# Mutating a minibinder against a STAS domain-containing protein

The target is a STAS domain-containing protein from Mycobacteriaceae.

Target sequence: MTSAITAGPLAVTRPGRDRTDRGAFRSRELSATTLLIAAVGEVDASNAGDMVGYVEDHISGYHQLVIDLSKLDFFATDGFTALHTLTVRCSRRGIDWVLVPGPAVARVLRVCDPEGLVTTAGNIVSAVAALARGPHTHLQLAPLAK

Starting binder sequence: PIPYEDFSPIEKRWYQSQFDIYLALEAALEARRAGAPFSEQEEDDLEIAEEFMRVLLGDPEFRAFLAEQLQ

Predicted structure:
């Protein structure tokens, strides 16, 4: 029975609450092998660890992950440190992942990841396409048009 | 704590990148101390870099790596 369609994958960060003005994490199955995790609001020292924990709580059974941070209003460097933690943990589990950063995150990546060690895409569709082509490397949204 | 030489290649790459950011931050702070003017964008970038380095310096493995690089 397909009763899981209703509100399950995207509705929950923690049981019972969905906040509109702070970092709320949501997930959605994009395919049998690919999970989307999205965040809205702000990510800082107070919840960067919660972002890592949310991924760990929902990733079981998937081999590919898209993290969509494009709707964040603010992203602190603690959030970037959490992305580093996710990189290491996904590598250990054989999970490929791509970040959709948006303006708040891109500002931090420009300073904290000038080499582009985090694989990014401009939107979810491009992220899925990047995952379909194989392992994450230096795939980035057109970093410089020359 | 894992010794640096036992880190995976991706982890080593991250530490090397972070060291380059450390050097760039040091150069920027020296320039500011010497009276160089900074634009609003440069001040924002400096604030981000300082915050990032404060977070990294809370990591004893990074501190050990940094100390080794600076001898």
């Amino acid at each position: 029975m397909t009763s899981a369609i209703t509100a399950g994958p995207l509705a929950v960060t923690r049981p019972g609450r969905d906040r509109t003005d702070r970092g709320a994490f949501r997930s959605r199955e994009l395919s049998a092998t690919t999970l989307l995790i999205a965040a809205v609001g702000e990510v800082d020292a107070s919840n960067a660890g919660d972002m890592v924990g949310y991924v760990e709580d929902h990733i079981s059974g998937y081999h590919q992950l898209v993290i969509d941070l494009s709707k964040l209003d603010f992203f602190a460097t603690d959030g970037f440190t959490a992305l580093h933690t996710l990189t290491v943990r996904c590598s250990r589990r054989g999970i490929d992942w791509v970040l959709v950063p948006g303006p708040a995150v891109a500002r931090v990546l420009r300073v904290c990841d000038p080499e582009g060690l985090v694989t990014t895409a401009g939107n979810i569709v491009s992220a899925v396409a990047a995952l379909a082509r194989g392992p994450h490397t230096h795939l980035q949204l057109a970093p410089l048009a020359k | 704590p894992i010794p640096y030489e036992d880190f995976s290649p991706i982890e080593k790459r991250w530490y090397q990148s972070q060291f380059d950011i450390y050097l760039a931050l040091e150069a920027a702070l020296e320039a500011r101390r010497a009276g160089a003017p900074f634009s609003e964008q440069e001040e924002d970038d400096l604030e981000i870099a300082e915050e990032f380095m404060r977070v990294l310096l809370g990591d004893p493995e990074f501190r050990a790596f940094l100390a080794e690089q600076l001898q």

However plausible they seem, all structures and binding effects here are computed, not measured.

## Variant 1: p.Arg13Phe and p.Gln41Tyr

My guess from the predictions is that p.Arg13Phe with p.Gln41Tyr greatly weakens binding. In the binder's first helix, Phe13 still touches target Leu117 and adds Leu141, but cannot keep arginine's salt bridge to Glu115. In the second helix, Tyr41 loses a faint contact with target Arg110. Either loss may contribute, and the starting design remains the parent.

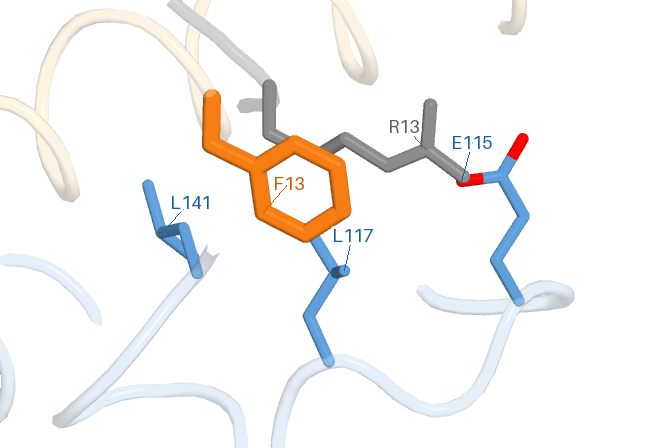
Position 13 in p.Arg13Phe, with the old side chain gray, the new one orange, and target Glu115, Leu117 and Leu141 blue. Here and below, any dashes link polar atoms that lie close in one sampled model; the text counts only contacts that most of the models share.

## Variant 2: p.Trp14Thr and p.Ala49Phe

Once p.Trp14Thr and p.Ala49Phe are introduced, the predicted interaction weakens sharply. The large ring of binder Trp14, in the first helix, spans target Phe80, His84, Thr87, Leu117 and Val118; threonine reaches only His84. Phe49, in the second helix, meets target Val111 more fully than alanine does, apparently without compensating.

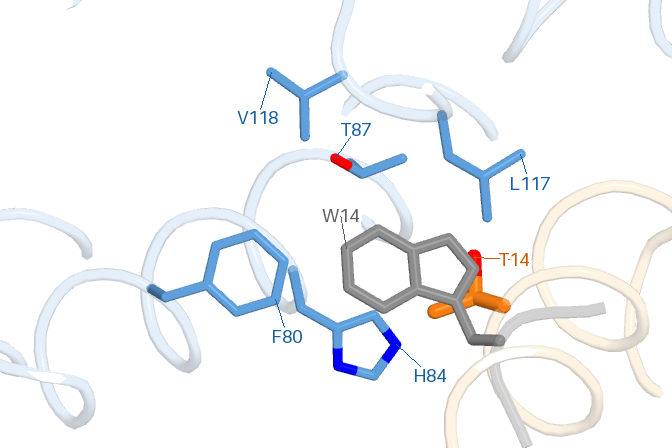
p.Trp14Thr beside target Phe80, His84, Thr87, Leu117 and Val118.

## Variant 3: p.Ile10Met and p.Ile48Trp

Assessed for target binding, the p.Ile10Met, p.Ile48Trp variant is predicted to bind far less strongly than the parent. It cannot be placed reliably, so its contacts are unknown. In the parent, Ile10 grazes target Thr87, while Ile48 in the second helix rests against target Arg107 and Val111, where tryptophan may be too bulky.

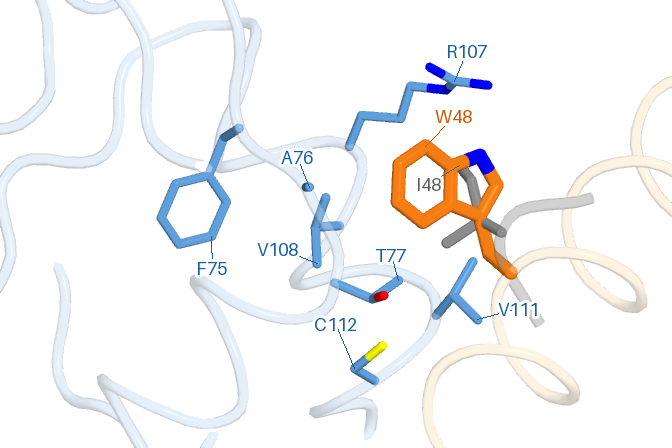
p.Ile48Trp amid target residues including Arg107, Val111 and Cys112.

## Variant 4: p.Asp20Glu and p.Ile48Ser

I expect p.Asp20Glu with p.Ile48Ser to weaken binding greatly. The variant's position on the target is uncertain. Glu20 retains a negative charge that, in the parent's first helix, lies near target Glu115, and Ser48 gives up isoleucine's nonpolar bulk. Together with the tryptophan result, this suggests that position 48 needs a closely fitting side chain.

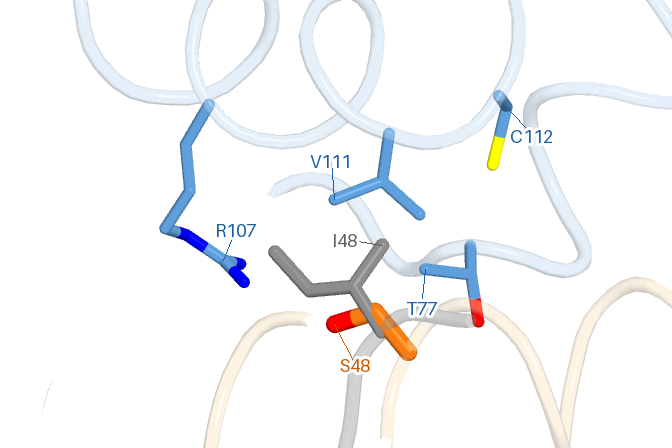
p.Ile48Ser beside target Thr77, Arg107, Val111 and Cys112.

## Variant 5: p.Trp14Ser and p.Leu66Lys

With p.Trp14Ser and p.Leu66Lys in place, the modelled interaction weakens. Ser14 keeps only target His84, which binder Tyr15 now also touches. Position 66, in the third helix, has no lasting target contact with either side chain, making the missing ring the likelier cause.

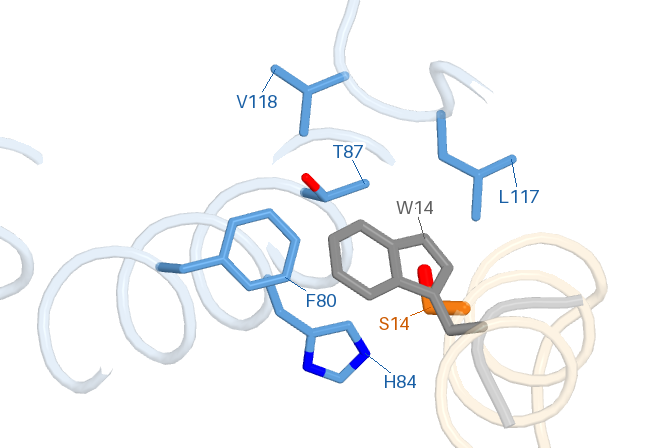
p.Trp14Ser beside target Phe80, His84, Thr87, Leu117 and Val118.

## Variant 6: p.Trp14Ser and p.Met53Gly

The p.Trp14Ser, p.Met53Gly variant is predicted to bind less strongly than the parent. Ser14 now hydrogen-bonds to target His84, seemingly a poor exchange for tryptophan's broad coverage. Binder position 53 stays off the interface, though glycine could loosen the second helix.

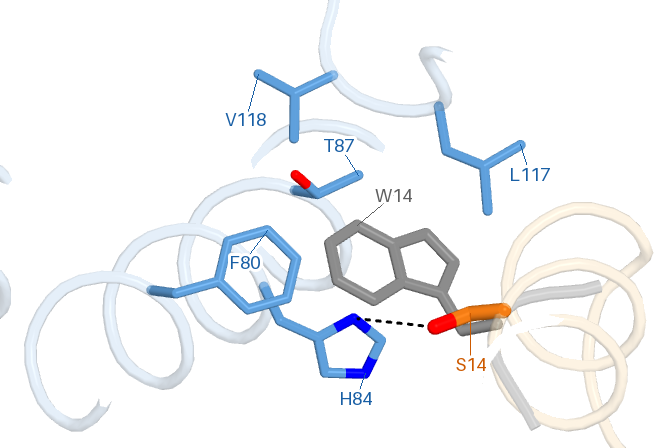
p.Trp14Ser with target Phe80, His84, Thr87, Leu117 and Val118.

## Variant 7: p.Ile21Ser and p.Ala49Leu

My reading of the prediction is that p.Ile21Ser with p.Ala49Leu leaves binding about unchanged. Ile21, in the binder's first helix, lies against target Cys112 and Pro114, whereas serine only brushes Cys112. Leu49 makes fuller contact with target Val111, and binder Ile10 settles against target Thr87. Gains and losses may cancel, and the parent stays.

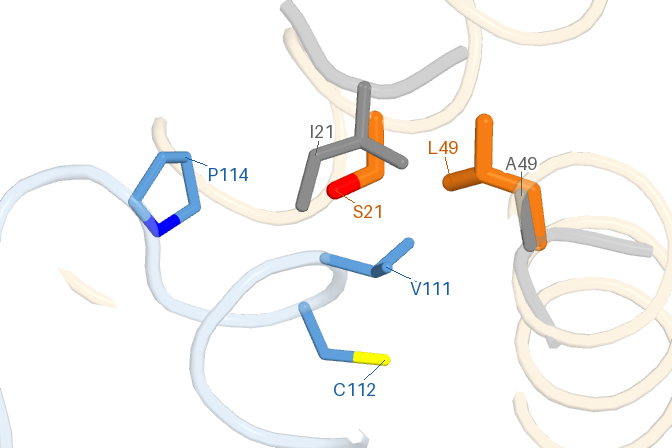
p.Ile21Ser and p.Ala49Leu beside target Val111, Cys112 and Pro114.

## Variant 8: p.Trp14Glu and p.Ile21Ser

Once p.Trp14Glu and p.Ile21Ser are introduced, the computed interaction weakens severely. No dependable binding arrangement emerges. Both mutations remove hydrophobic side chains from the first helix, and Glu14 would bring a charge to the largely nonpolar target patch that tryptophan covers.

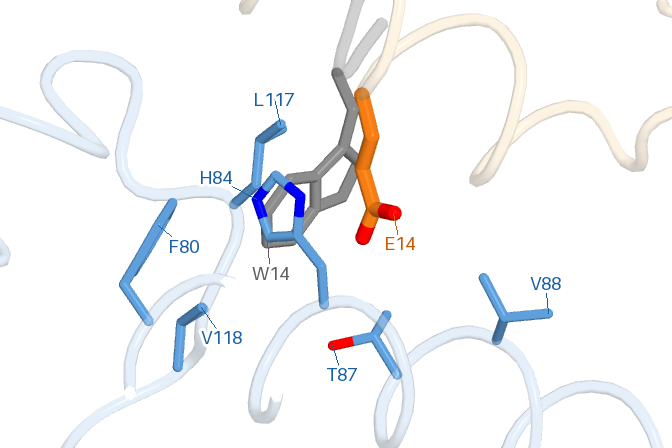
p.Trp14Glu among target Phe80, His84, Thr87, Val88, Leu117 and Val118.

## Variant 9: p.Gln41Ile and p.Ala49Asp

For the p.Gln41Ile, p.Ala49Asp variant, predicted binding is far weaker than the parent's. Its placement is unresolved. The parent's Gln41 and Ala49 only skim target Arg110 and Val111, respectively. Burying aspartate beside valine could be costly, since a charged group must shed water, but Ile41 may also contribute.

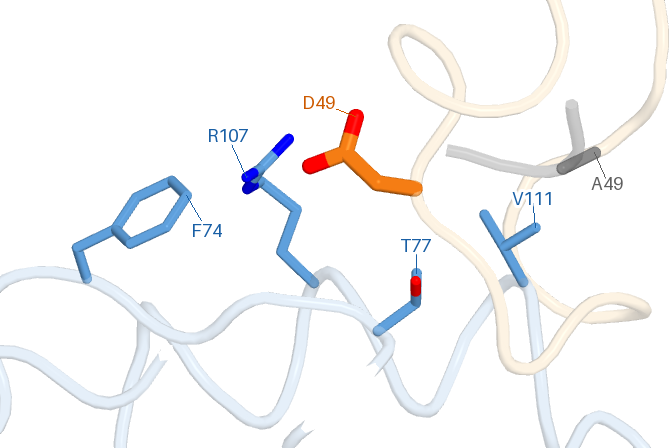
p.Ala49Asp, overlaid on the parent's pose, near target Phe74, Thr77, Arg107 and Val111.

## Variant 10: p.Arg13Lys and p.Asp20Ile

I expect p.Arg13Lys with p.Asp20Ile to leave binding much as it is. Lys13 loses the salt bridge to target Glu115 and only grazes Leu117. However, Ile20 removes a like charge near target Glu115, which now hydrogen-bonds to binder Ser17. These effects may balance; neither mutation is kept.

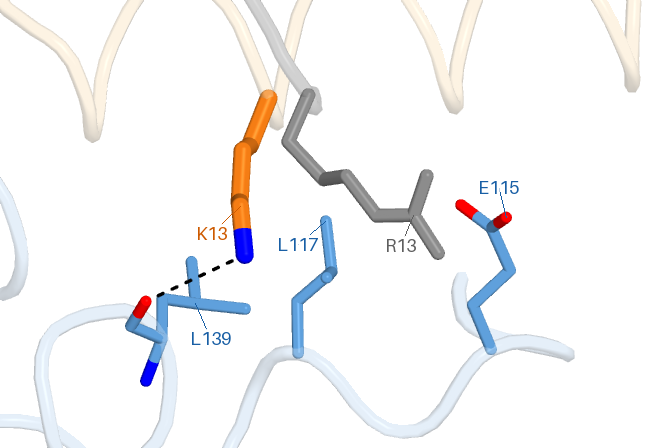
p.Arg13Lys beside target Glu115, Leu117 and Leu139.

## Variant 11: p.Asp20Lys and p.Val55Leu

Once p.Asp20Lys and p.Val55Leu are introduced, the predicted interaction strengthens. Lys20 replaces aspartate's repulsion of target Glu115 with a salt bridge. In the second helix, the longer Leu55 trades target Thr81 for Thr77 and Asp78. Binder Trp14 also gains target Asp113, while binder Phe52 loses target Thr77. The charge reversal is an appealing explanation, but is not tested alone. Both mutations carry forward into the new parent.

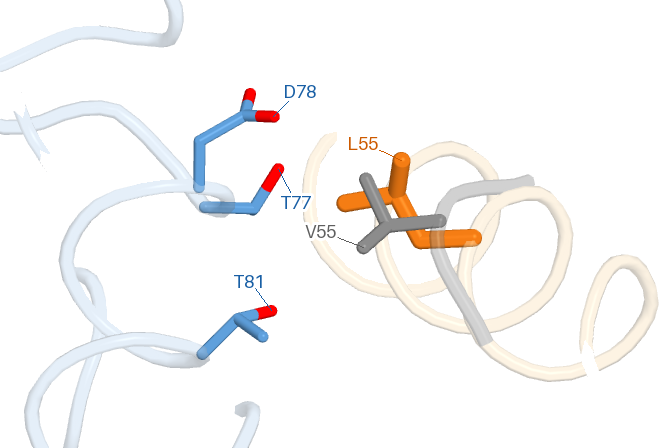
p.Val55Leu beside target Thr77, Asp78 and Thr81.

## Variant 12: p.Gln18Phe and p.Phe19Tyr

Assessed against the target, the p.Gln18Phe, p.Phe19Tyr variant is predicted to bind more strongly than the parent. Gln18 has no stable target contact, but Phe18, a helical turn from Trp14, lays its ring against target Phe80 and His84. Position 19 stays off the interface, so the added aromatic contact is the likelier cause. This variant becomes the parent, keeping both mutations.

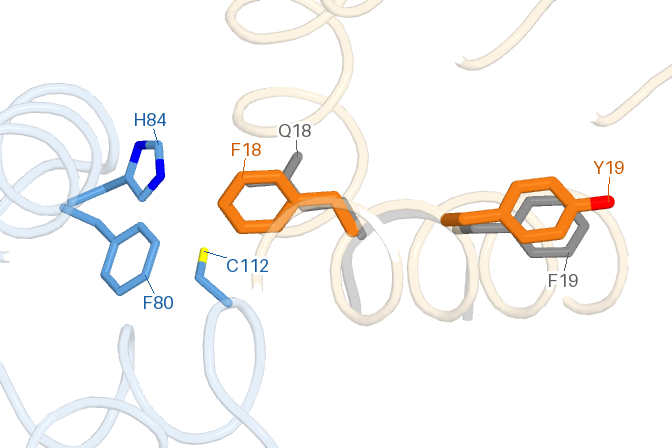
p.Gln18Phe and p.Phe19Tyr with target Phe80, His84 and Cys112.

## Variant 13: p.Ile48Glu and p.Phe52Met

My guess from the modelling is that p.Ile48Glu with p.Phe52Met greatly weakens binding. The binder cannot be positioned with confidence. Glu48 would put a charge beside target Val111, despite the nearby positive Arg107. Flexible Met52 lacks the ring that the parent sets against target Thr77, Phe80 and Cys112. Either could disrupt the second helix's hydrophobic face.

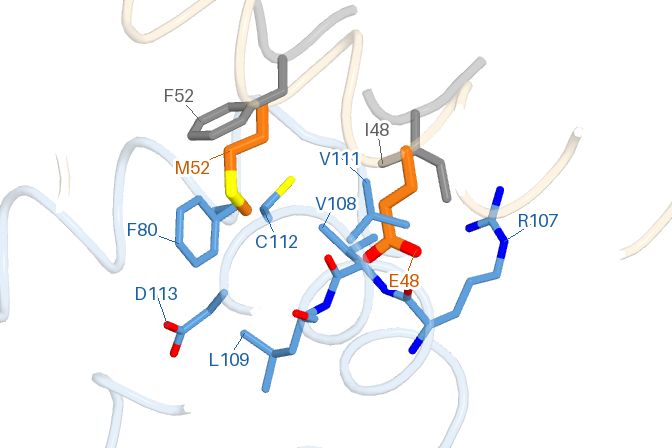
p.Ile48Glu and p.Phe52Met, overlaid on the parent's pose, near target residues including Phe80, Arg107, Val111 and Cys112.

## Variant 14: p.Tyr4Val and p.Ile21Ser

With p.Tyr4Val and p.Ile21Ser in place, the modelled interaction weakens sharply. Ser21 loses target Cys112 and Pro114, this time without Leu49 to offer possible compensation. Binder position 4, in a loop, has no lasting target contact before or after, so the contacts do not fully explain the size of the drop.

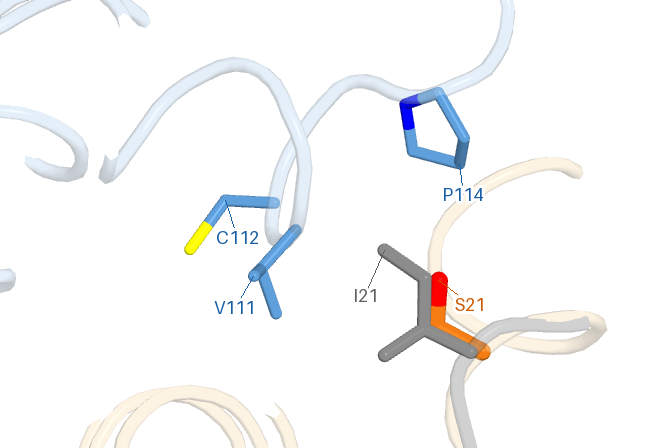
p.Ile21Ser beside target Val111, Cys112 and Pro114.

## Variant 15: p.Trp14Ser and p.Ile21Ser

The p.Trp14Ser, p.Ile21Ser variant is expected to bind less strongly than the parent. Of tryptophan's target partners, Ser14 retains only His84, with a hydrogen bond, and Ser21 holds no contact. Binder Ile10 gains target Thr87, apparently too little to replace the lost nonpolar surface.

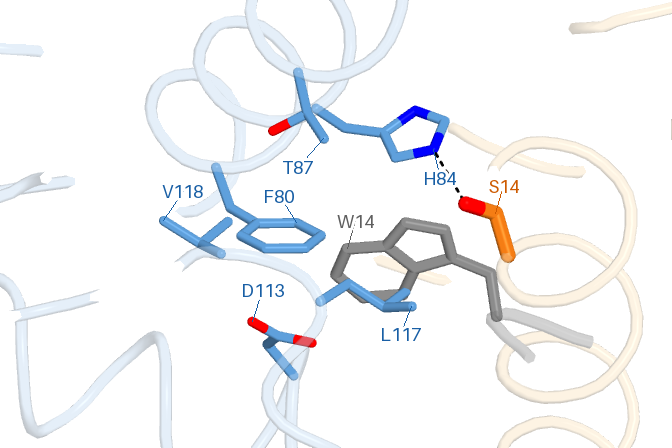
p.Trp14Ser beside target Phe80, His84, Thr87, Asp113, Leu117 and Val118.

## Variant 16: p.Lys12Arg and p.Ile21Ser

I expect p.Lys12Arg with p.Ile21Ser to weaken binding. Position 12, in the binder's first helix, keeps its charge and stays off the interface. Ser21 loses target Cys112 and only brushes Pro114, which again suggests that isoleucine's bulk is useful here.

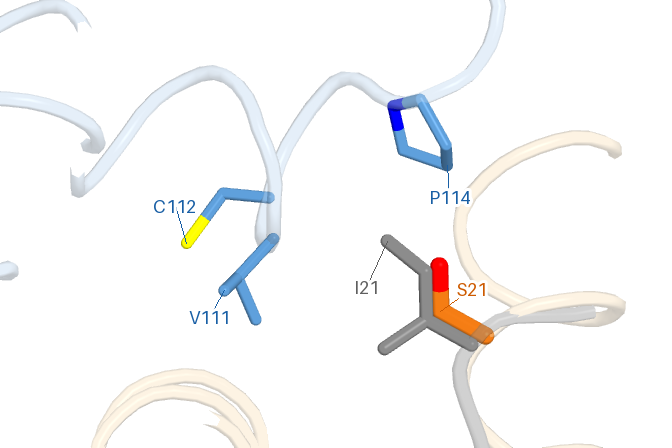
p.Ile21Ser with target Val111, Cys112 and Pro114.

## What this target wants from a binder

Variant 12 is the best overall, carrying p.Gln18Phe, p.Phe19Tyr, p.Asp20Lys and p.Val55Leu. Its interface is confidently modelled, and its predicted binding is far stronger than the starting design's.

Final binder sequence: PIPYEDFSPIEKRWYQSFYKIYLALEAALEARRAGAPFSEQEEDDLEIAEEFMRLLLGDPEFRAFLAEQLQ

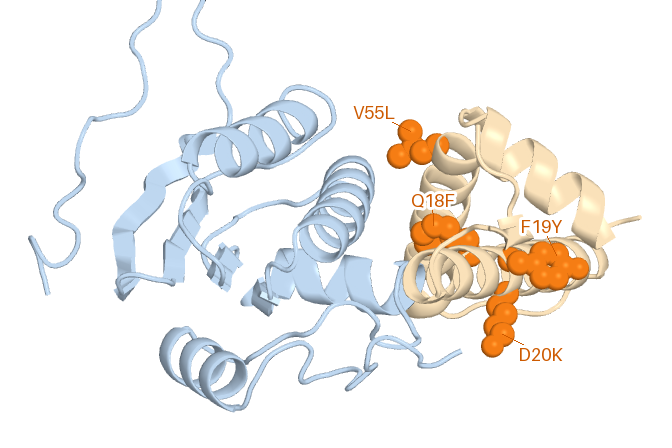
The final complex, with the target pale blue, the binder pale orange, and side chains that differ from the start as orange spheres.

The predictions favor hydrophobic faces on two binder helices. The first supplies a large aromatic Trp14 across the target patch from Phe80 and His84 to Leu117 and Val118, another ring at Phe18, and aliphatic Ile21 against target Cys112 and Pro114. The second supplies Ile48 against target Arg107 and Val111, Phe52 against target Phe80 and Cys112, and Leu55 against target Thr77 and Asp78.

They also favor complementary charges around these faces. Binder Lys20 pairs with target Glu115, while binder Glu11, Asp44 and Asp45 pair with target Arg92, Arg107 and Arg110, respectively. Binder Arg13 ends up touching only target Leu117.

Because mutations come in pairs, individual effects remain inferences. With that caution, the predictions argue against small or acidic residues at binder position 14, much larger or polar ones at 48, and acids at 20 or 49. Serine at 21 holds even only alongside Leu49.